Researcher: The target is the Obg domain of the GTPase Obg from Rhodospirillum rubrum.

Target sequence: MKFLDQAKIFVKSGDGGNGCVAFRREKNIEFGGPDGGHGGRGADVIVEAVPNLNTLIDFRYQQHFKAARGRDGSGDNRTGKSGEATIIKVPVGTQIFEDDRKTLIADLSRPGQRVRLAKGGDGGFGNAHYKSSTNQAPRRADPGWPGQEIWVWLRLKLI

Starting minibinder sequence: MSWSYEVSVTPEREDGKLTLIAKIDVEVRKPDGTVFTVPVVRARPVPGDASREELREAMEEYFEEEIALAEELLRKLLRAAEAQ

Modelled complex:
Amino acid sequence: MKFLDQAKIFVKSGDGGNGCVAFRREKNIEFGGPDGGHGGRGADVIVEAVPNLNTLIDFRYQQHFKAARGRDGSGDNRTGKSGEATIIKVPVGTQIFEDDRKTLIADLSRPGQRVRLAKGGDGGFGNAHYKSSTNQAPRRADPGWPGQEIWVWLRLKLI
Amino acid sequence: MSWSYEVSVTPEREDGKLTLIAKIDVEVRKPDGTVFTVPVVRARPVPGDASREELREAMEEYFEEEIALAEELLRKLLRAAEAQ
Repeated sequence: MKFLDQAKIFVKSGDGGNGCVAFRREKNIEFGGPDGGHGGRGADVIVEAVPNLNTLIDFRYQQHFKAARGRDGSGDNRTGKSGEATIIKVPVGTQIFEDDRKTLIADLSRPGQRVRLAKGGDGGFGNAHYKSSTNQAPRRADPGWPGQEIWVWLRLKLI
Repeated sequence: MSWSYEVSVTPEREDGKLTLIAKIDVEVRKPDGTVFTVPVVRARPVPGDASREELREAMEEYFEEEIALAEELLRKLLRAAEAQ
């Protein structure tokens, strides 16, 4: 019977998608202009305590968890899809520490308890966002923001 | 005769390479319903280690160039449509 009560893991939340720079013009239509959409938000990494696990042994075989990036914005004001959260399941009674093994991040003592271990990066704004009365044809769109990368220690409390 | 164009610029990252992808679509429609289109896809490399600010500036610069190209293509397509 294999039992493990400590594990070190790497998590990376998703990067945000980039905003789009887009522009449409039509003859005799004064409503043309910027139509670049936003990037989607990068996915979070979430840890969830579940009652049907009683060891950290699976983390001996998988130590890296990377969440999906948000998708880029596009023309026609289309916002990119946000990444779905990556859920890491641990036993009830799991503590999460920073890489120093001393600083407690979370204590998952109840079934279904969750913590967001890494926040996904925000999506970038498309150029349509920057349209204003004084700038009706903005040429700016923002790249997405990076997600977070961390190493953490998982410790399973026995008893 | 009517016309429209659309230009977009989007960065694409693959295997550490960063590339700006520009898409241009120009359309001219004659009164009889005939439609002429010119679709163009162009690309410009950007250093893969570009900062967020550098990427934003590169996108803006490339977009300005591609707008100018779209307007040139429109003028040429209008002349061709009028000569028909």

Modeller: Nothing here is measured: every structure and every effect on binding is a model's prediction.

Researcher: Does W3F leave the binder binding better or worse than the starting design?

Modeller: Much worse, by prediction. Trp3, on the binder's first strand, lies against the target's Arg25, Glu26 and Lys27. Phenylalanine keeps the backbone hydrogen bond to Lys27 but no longer reaches Arg25, which suggests the smaller ring covers too little of these long side chains.

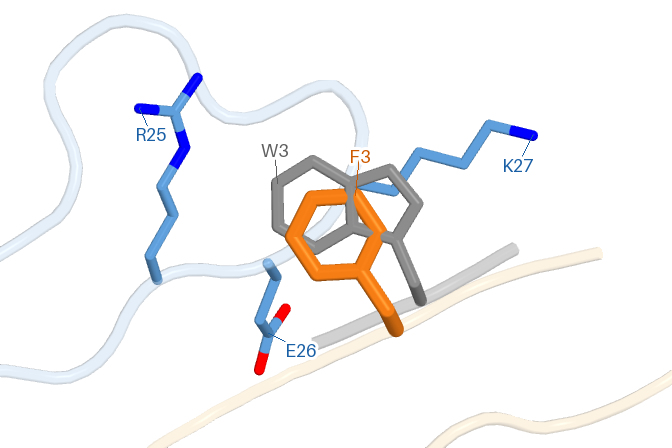
W3F beside the target's Arg25, Glu26 and Lys27, with the old side chain gray, the new one orange and target residues blue. Only one of the repeated predictions is pictured each time, with dashes for its possible hydrogen bonds; the text goes by what most predictions agree on, which may be fewer bonds.

Researcher: Does W3Y/L55W tighten or loosen the modelled complex?

Modeller: It loosens it greatly. The binder's Tyr3 touches only the target's Lys27. On the binder's helix, Leu55 rests on the target's Pro143, and tryptophan there also reaches Asn18, Ala141 and Asp142. That wider contact doesn't rescue the pair, though neither edit can be blamed separately.

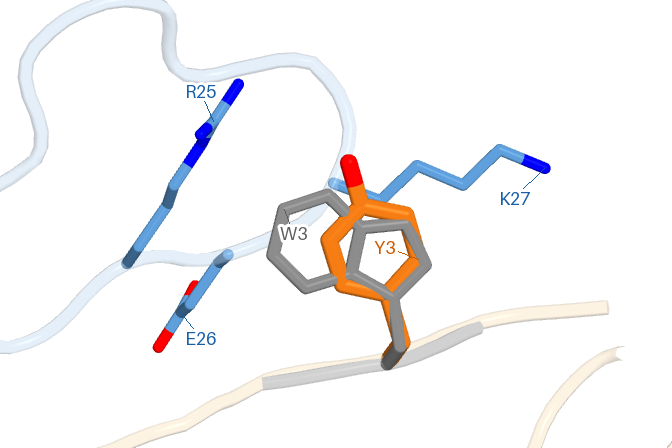
W3Y with the target's Arg25, Glu26 and Lys27.

Researcher: What is the outlook for complex formation with R52F?

Modeller: It is predicted to be disfavoured. The binder's helix residue Arg52 leans on the target's Pro143 and Trp145 and hydrogen-bonds to the Pro143 backbone. Phenylalanine touches both and adds Asp142, but its side chain cannot donate that bond, a likely cost.

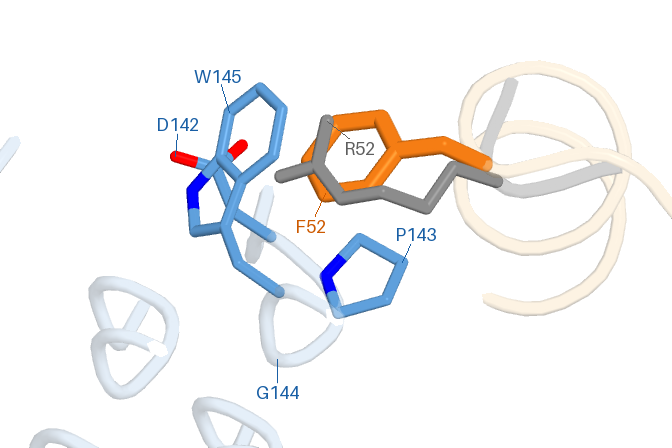
R52F with the target's Asp142, Pro143, Gly144 and Trp145.

Researcher: Would E60S help or hurt the interaction?

Modeller: Neither, really, in the prediction. Glu60 on the binder's helix lies against the target's Arg139, whereas serine hydrogen-bonds to that residue's backbone. A negative charge seems dispensable here. The starting design remains the running best.

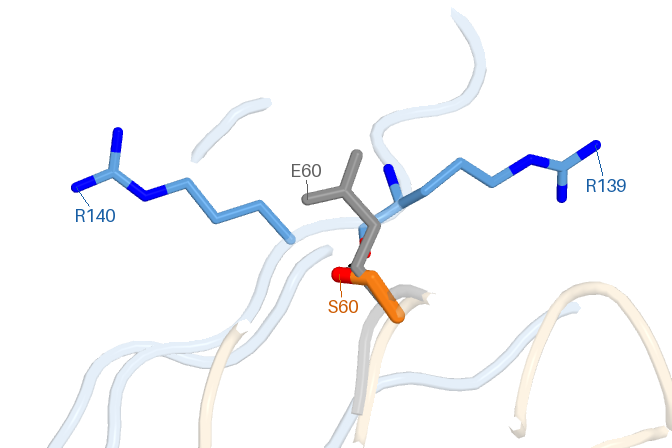
E60S with the target's Arg139 and Arg140.

Researcher: Is binding better or worse with E6Y/V9T?

Modeller: Far worse, as modelled. In the binder's strand, Glu6 forms a salt bridge with the target's Arg24, and Val9 pairs its backbone with the target's Val21. The variant cannot be placed reliably on the target, so there are no trustworthy new contacts to explain the loss.

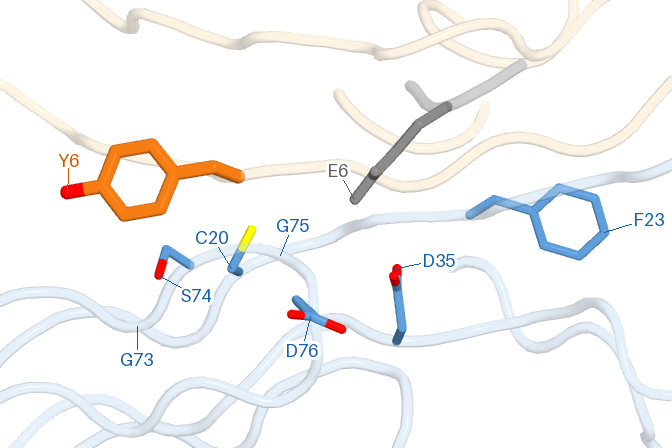
E6Y, laid onto the earlier design's pose, with target residues including Phe23, Asp35 and Asp76.

Researcher: Does W3E/E60D make the computed complex tighter or looser?

Modeller: Much looser. The binder shifts: its Glu3 bonds to the backbone of the target's Arg25 instead of Lys27, and its Tyr5 to Phe23 instead of Arg25. Its Asp60 leaves the target's Arg139 and only grazes Arg140. The tryptophan may help hold the paired strands in register, though both edits could contribute.

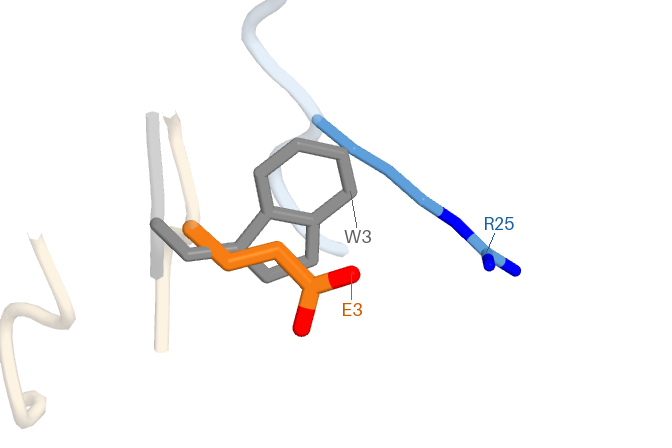
W3E with the target's Arg25, the old binder laid onto the new pose.

Researcher: How should R52L/E60D affect complex formation?

Modeller: It is predicted to be strongly disfavoured. The binder's Asp60 still meets the target's Arg139, but Leu52 makes no lasting contact, and the binder's Leu55 comes away from the target's Pro143. The salt bridge to the target's Arg24 also goes. Plausibly this end of the helix loses its anchor.

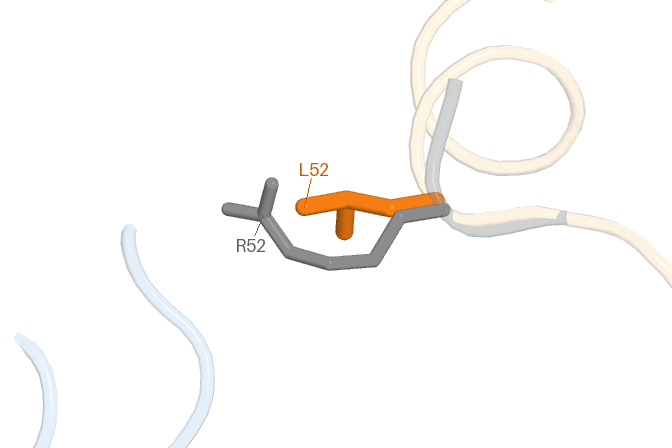
R52L, with the old binder laid onto the new pose and no target residue near enough to draw.

Researcher: Would V9A help or hurt?

Modeller: Hurt, the model says. The binder's Ala9 keeps the backbone hydrogen bond to the target's Val21, so the contacts don't explain it. Valine favours strands more than alanine does, which may matter.

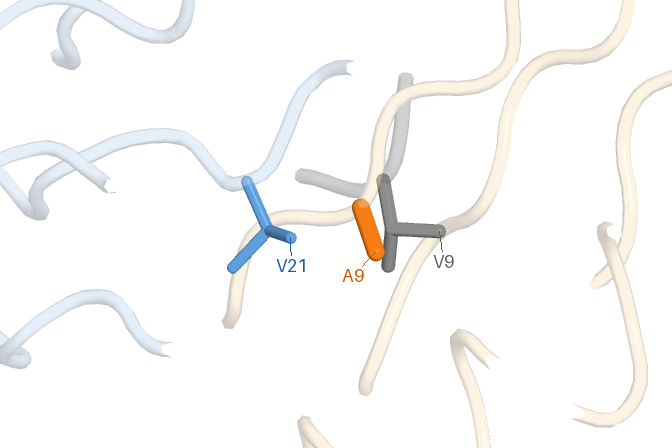
V9A with the target's Val21.

Researcher: Does R52K bind better or worse than the running best?

Modeller: Worse, in the prediction. The binder's Lys52 still touches the target's Pro143 but loses Trp145 and the backbone hydrogen bond, while the salt bridge to the target's Arg24 disappears too. Positive charge alone apparently cannot replace arginine's flat, hydrogen-bonding tip.

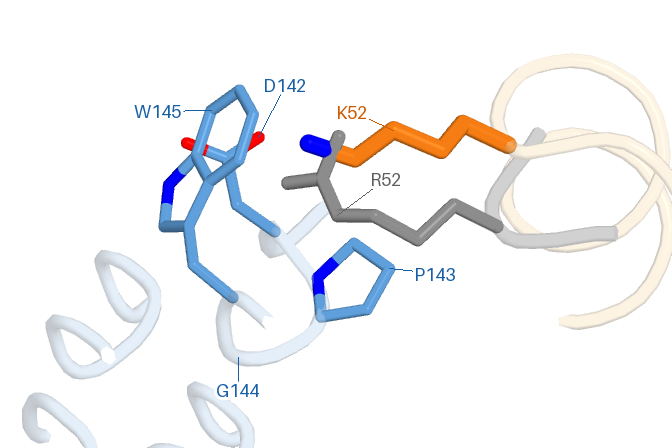
R52K with the target's Asp142, Pro143, Gly144 and Trp145.

Researcher: In the model, does S8F/E60A tighten or loosen the complex?

Modeller: It loosens it considerably. The binder's Ser8 sits against the target's Ala22, whereas phenylalanine meets Cys20 and Ser74 instead. The binder's Ala60 hardly reaches the target's Arg139. An ill-fitting ring on the strand, weaker helix contact, or both could be responsible.

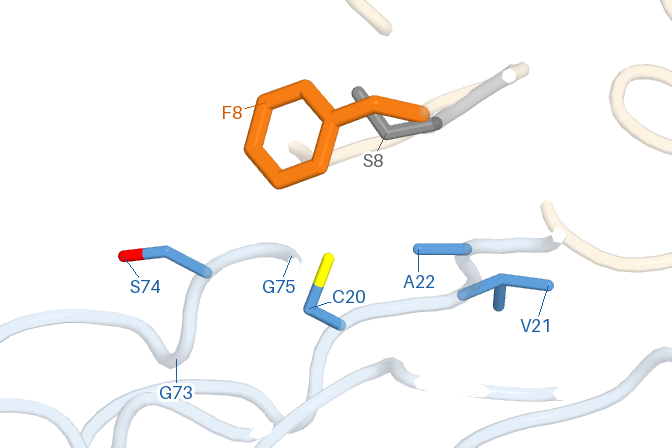
S8F with target residues including Cys20, Ala22 and Ser74.

Researcher: What does E6Q/R75E do to complex formation?

Modeller: It is predicted to leave it about the same. The binder's Gln6 gives up the salt bridge to the target's Arg24, but replaces an unfavourable approach to the target's acidic Asp35 with a hydrogen bond. Those effects may cancel. Binder position 75 has no stable target contact with either residue.

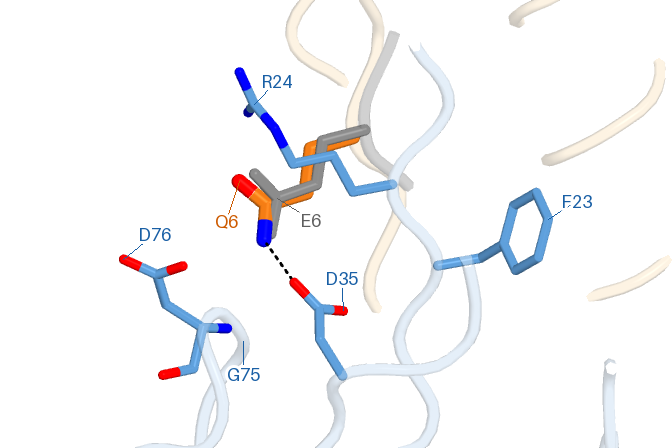
E6Q with target residues including Arg24 and Asp35.

Researcher: Would P11I/E64H help the interaction or hurt it?

Modeller: Hurt it badly, by prediction. Binder position 11, on the strand, touches the target's Asn18 either way. On the helix, His64 has a hydrogen bond to the target's Arg139 where Glu64 has a salt bridge. Losing that charge pairing could matter, as could losing proline's rigidity.

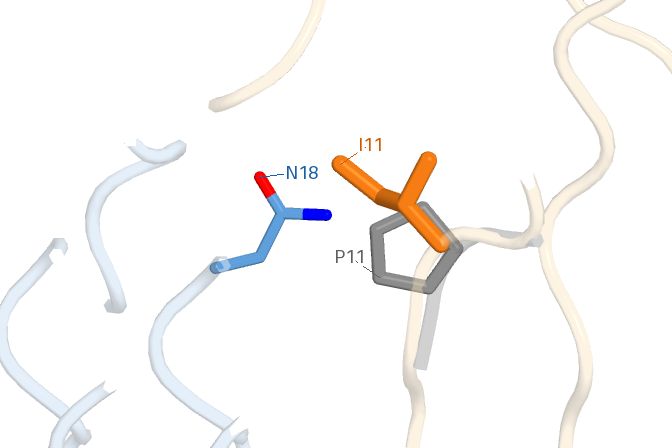
P11I with the target's Asn18.

Researcher: Is binding better or worse after R52H/E60Q?

Modeller: Better, as computed, and this becomes the running best. The binder's His52 keeps the hydrogen bond to the target's Pro143 backbone and the contact with Pro143 and Trp145, while Gln60 stays against Arg139. The binder's Val9 now nestles against the target's Val21, and its Met59 against Ala141 and Pro143. Histidine is flat and can donate a hydrogen bond, like arginine, which may be why it fits. The gain belongs to the pair.

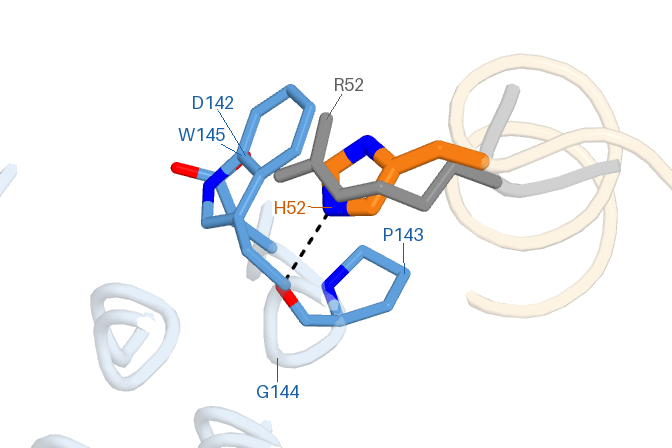
R52H with the target's Asp142, Pro143, Gly144 and Trp145.

Researcher: From there, does S4Q/M59T tighten or loosen the modelled complex?

Modeller: It loosens it. The binder's Gln4 touches the target's Glu26, as serine does. But Thr59 gives up methionine's contacts with the target's Ala141 and Pro143 and just brushes Val21, against which the binder's Val9 no longer packs. Lost nonpolar contact is a plausible cause, though this step doesn't separate the edits.

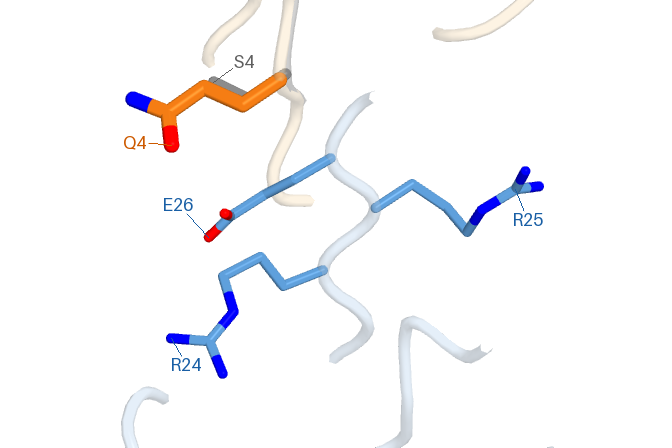
S4Q with the target's Arg24, Arg25 and Glu26.

Researcher: What do you expect of complex formation with I67L?

Modeller: It is predicted to be favoured, so the edit joins R52H/E60Q in the running best. Ile67 on the binder's helix rests on the target's Phe23, while leucine only skims Arg139. The contacts don't account for the gain; leucine's greater preference for helices might.

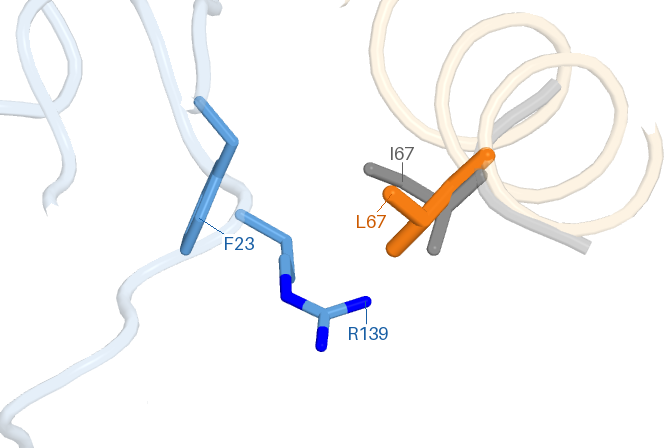
I67L with the target's Phe23 and Arg139.

Researcher: Would M1Y help or hurt?

Modeller: Hurt a great deal, in the model. The binder's first residue, in a loop, keeps its backbone hydrogen bond to the target's Lys27, and the binder's Glu6 even moves clear of the target's Asp35. Nothing in the contacts explains the drop.

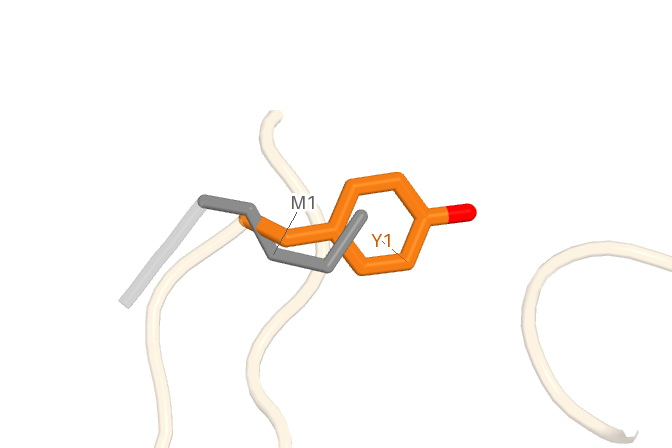
M1Y, with no target residue near enough to draw.

Researcher: Does F63L/L67I bind better or worse than the running best?

Modeller: Far worse, by prediction. Phe63 on the binder's helix spans the target's Val21, Ala22, Phe23 and Arg139, and leucine keeps only Val21 and Arg139. The binder's Ile67 touches Phe23 and Arg139, but its Val9 stops packing against Val21. Restoring isoleucine undoes an earlier gain, and losing the broad ring probably adds to the cost.

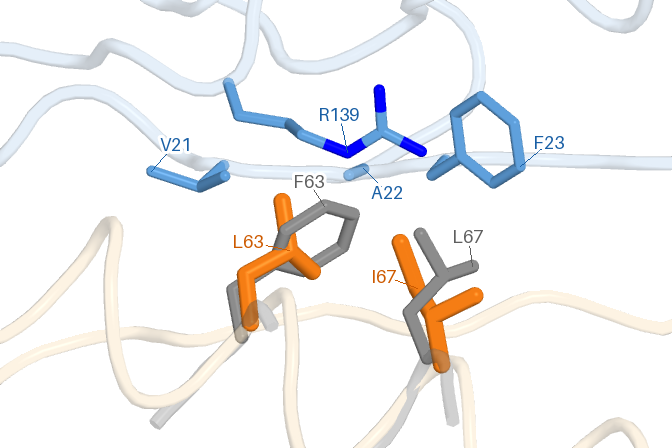
F63L/L67I with the target's Val21, Ala22, Phe23 and Arg139.

Researcher: Which design is best overall?

Modeller: The one carrying R52H/E60Q/I67L. It has a confidently modelled interface and is predicted to bind better than the starting design.

Final sequence: MSWSYEVSVTPEREDGKLTLIAKIDVEVRKPDGTVFTVPVVRARPVPGDASHEELREAMQEYFEEELALAEELLRKLLRAAEAQ

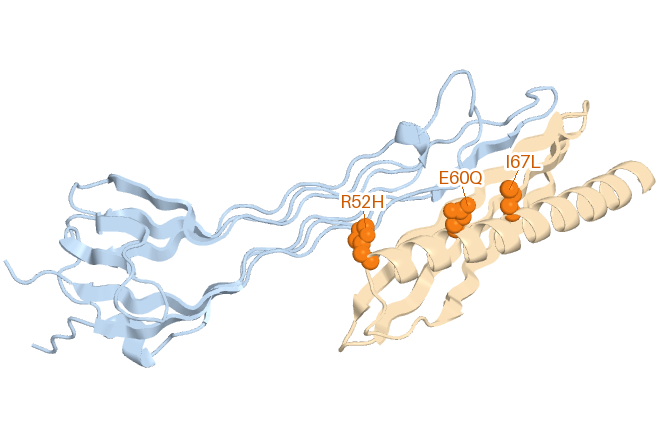
The final complex, with the target pale blue, the binder pale orange and side chains that differ from the start as orange spheres.

Researcher: What does this target want from a binder?

Modeller: The predictions favour a strand that pairs, through the backbones of binder residues 3, 5, 7 and 9, with the target's Lys27, Arg25, Phe23 and Val21. Along it they prefer tryptophan at 3, covering the target's Arg25 to Lys27, and valine at 9. Just before it, methionine at 1 does better than tyrosine.

On the binder's helix, they favour a flat hydrogen-bond donor at 52, histidine or arginine, against the target's Pro143 and Trp145, and leucine over isoleucine at 67. With less certainty, since these change only in pairs, they support keeping nonpolar Met59 against the target's Ala141 and Pro143, aromatic Phe63 over Val21 to Phe23, and acidic Glu64 paired with Arg139. Binder positions 6 and 60 appear to tolerate neutral polar side chains.

The predictions argue against smaller side chains at binder positions 3 and 9, and against losing the hydrogen bond from 52. Bulky rings at 6, 8 and 55 are suspect too, though each appears only alongside another edit.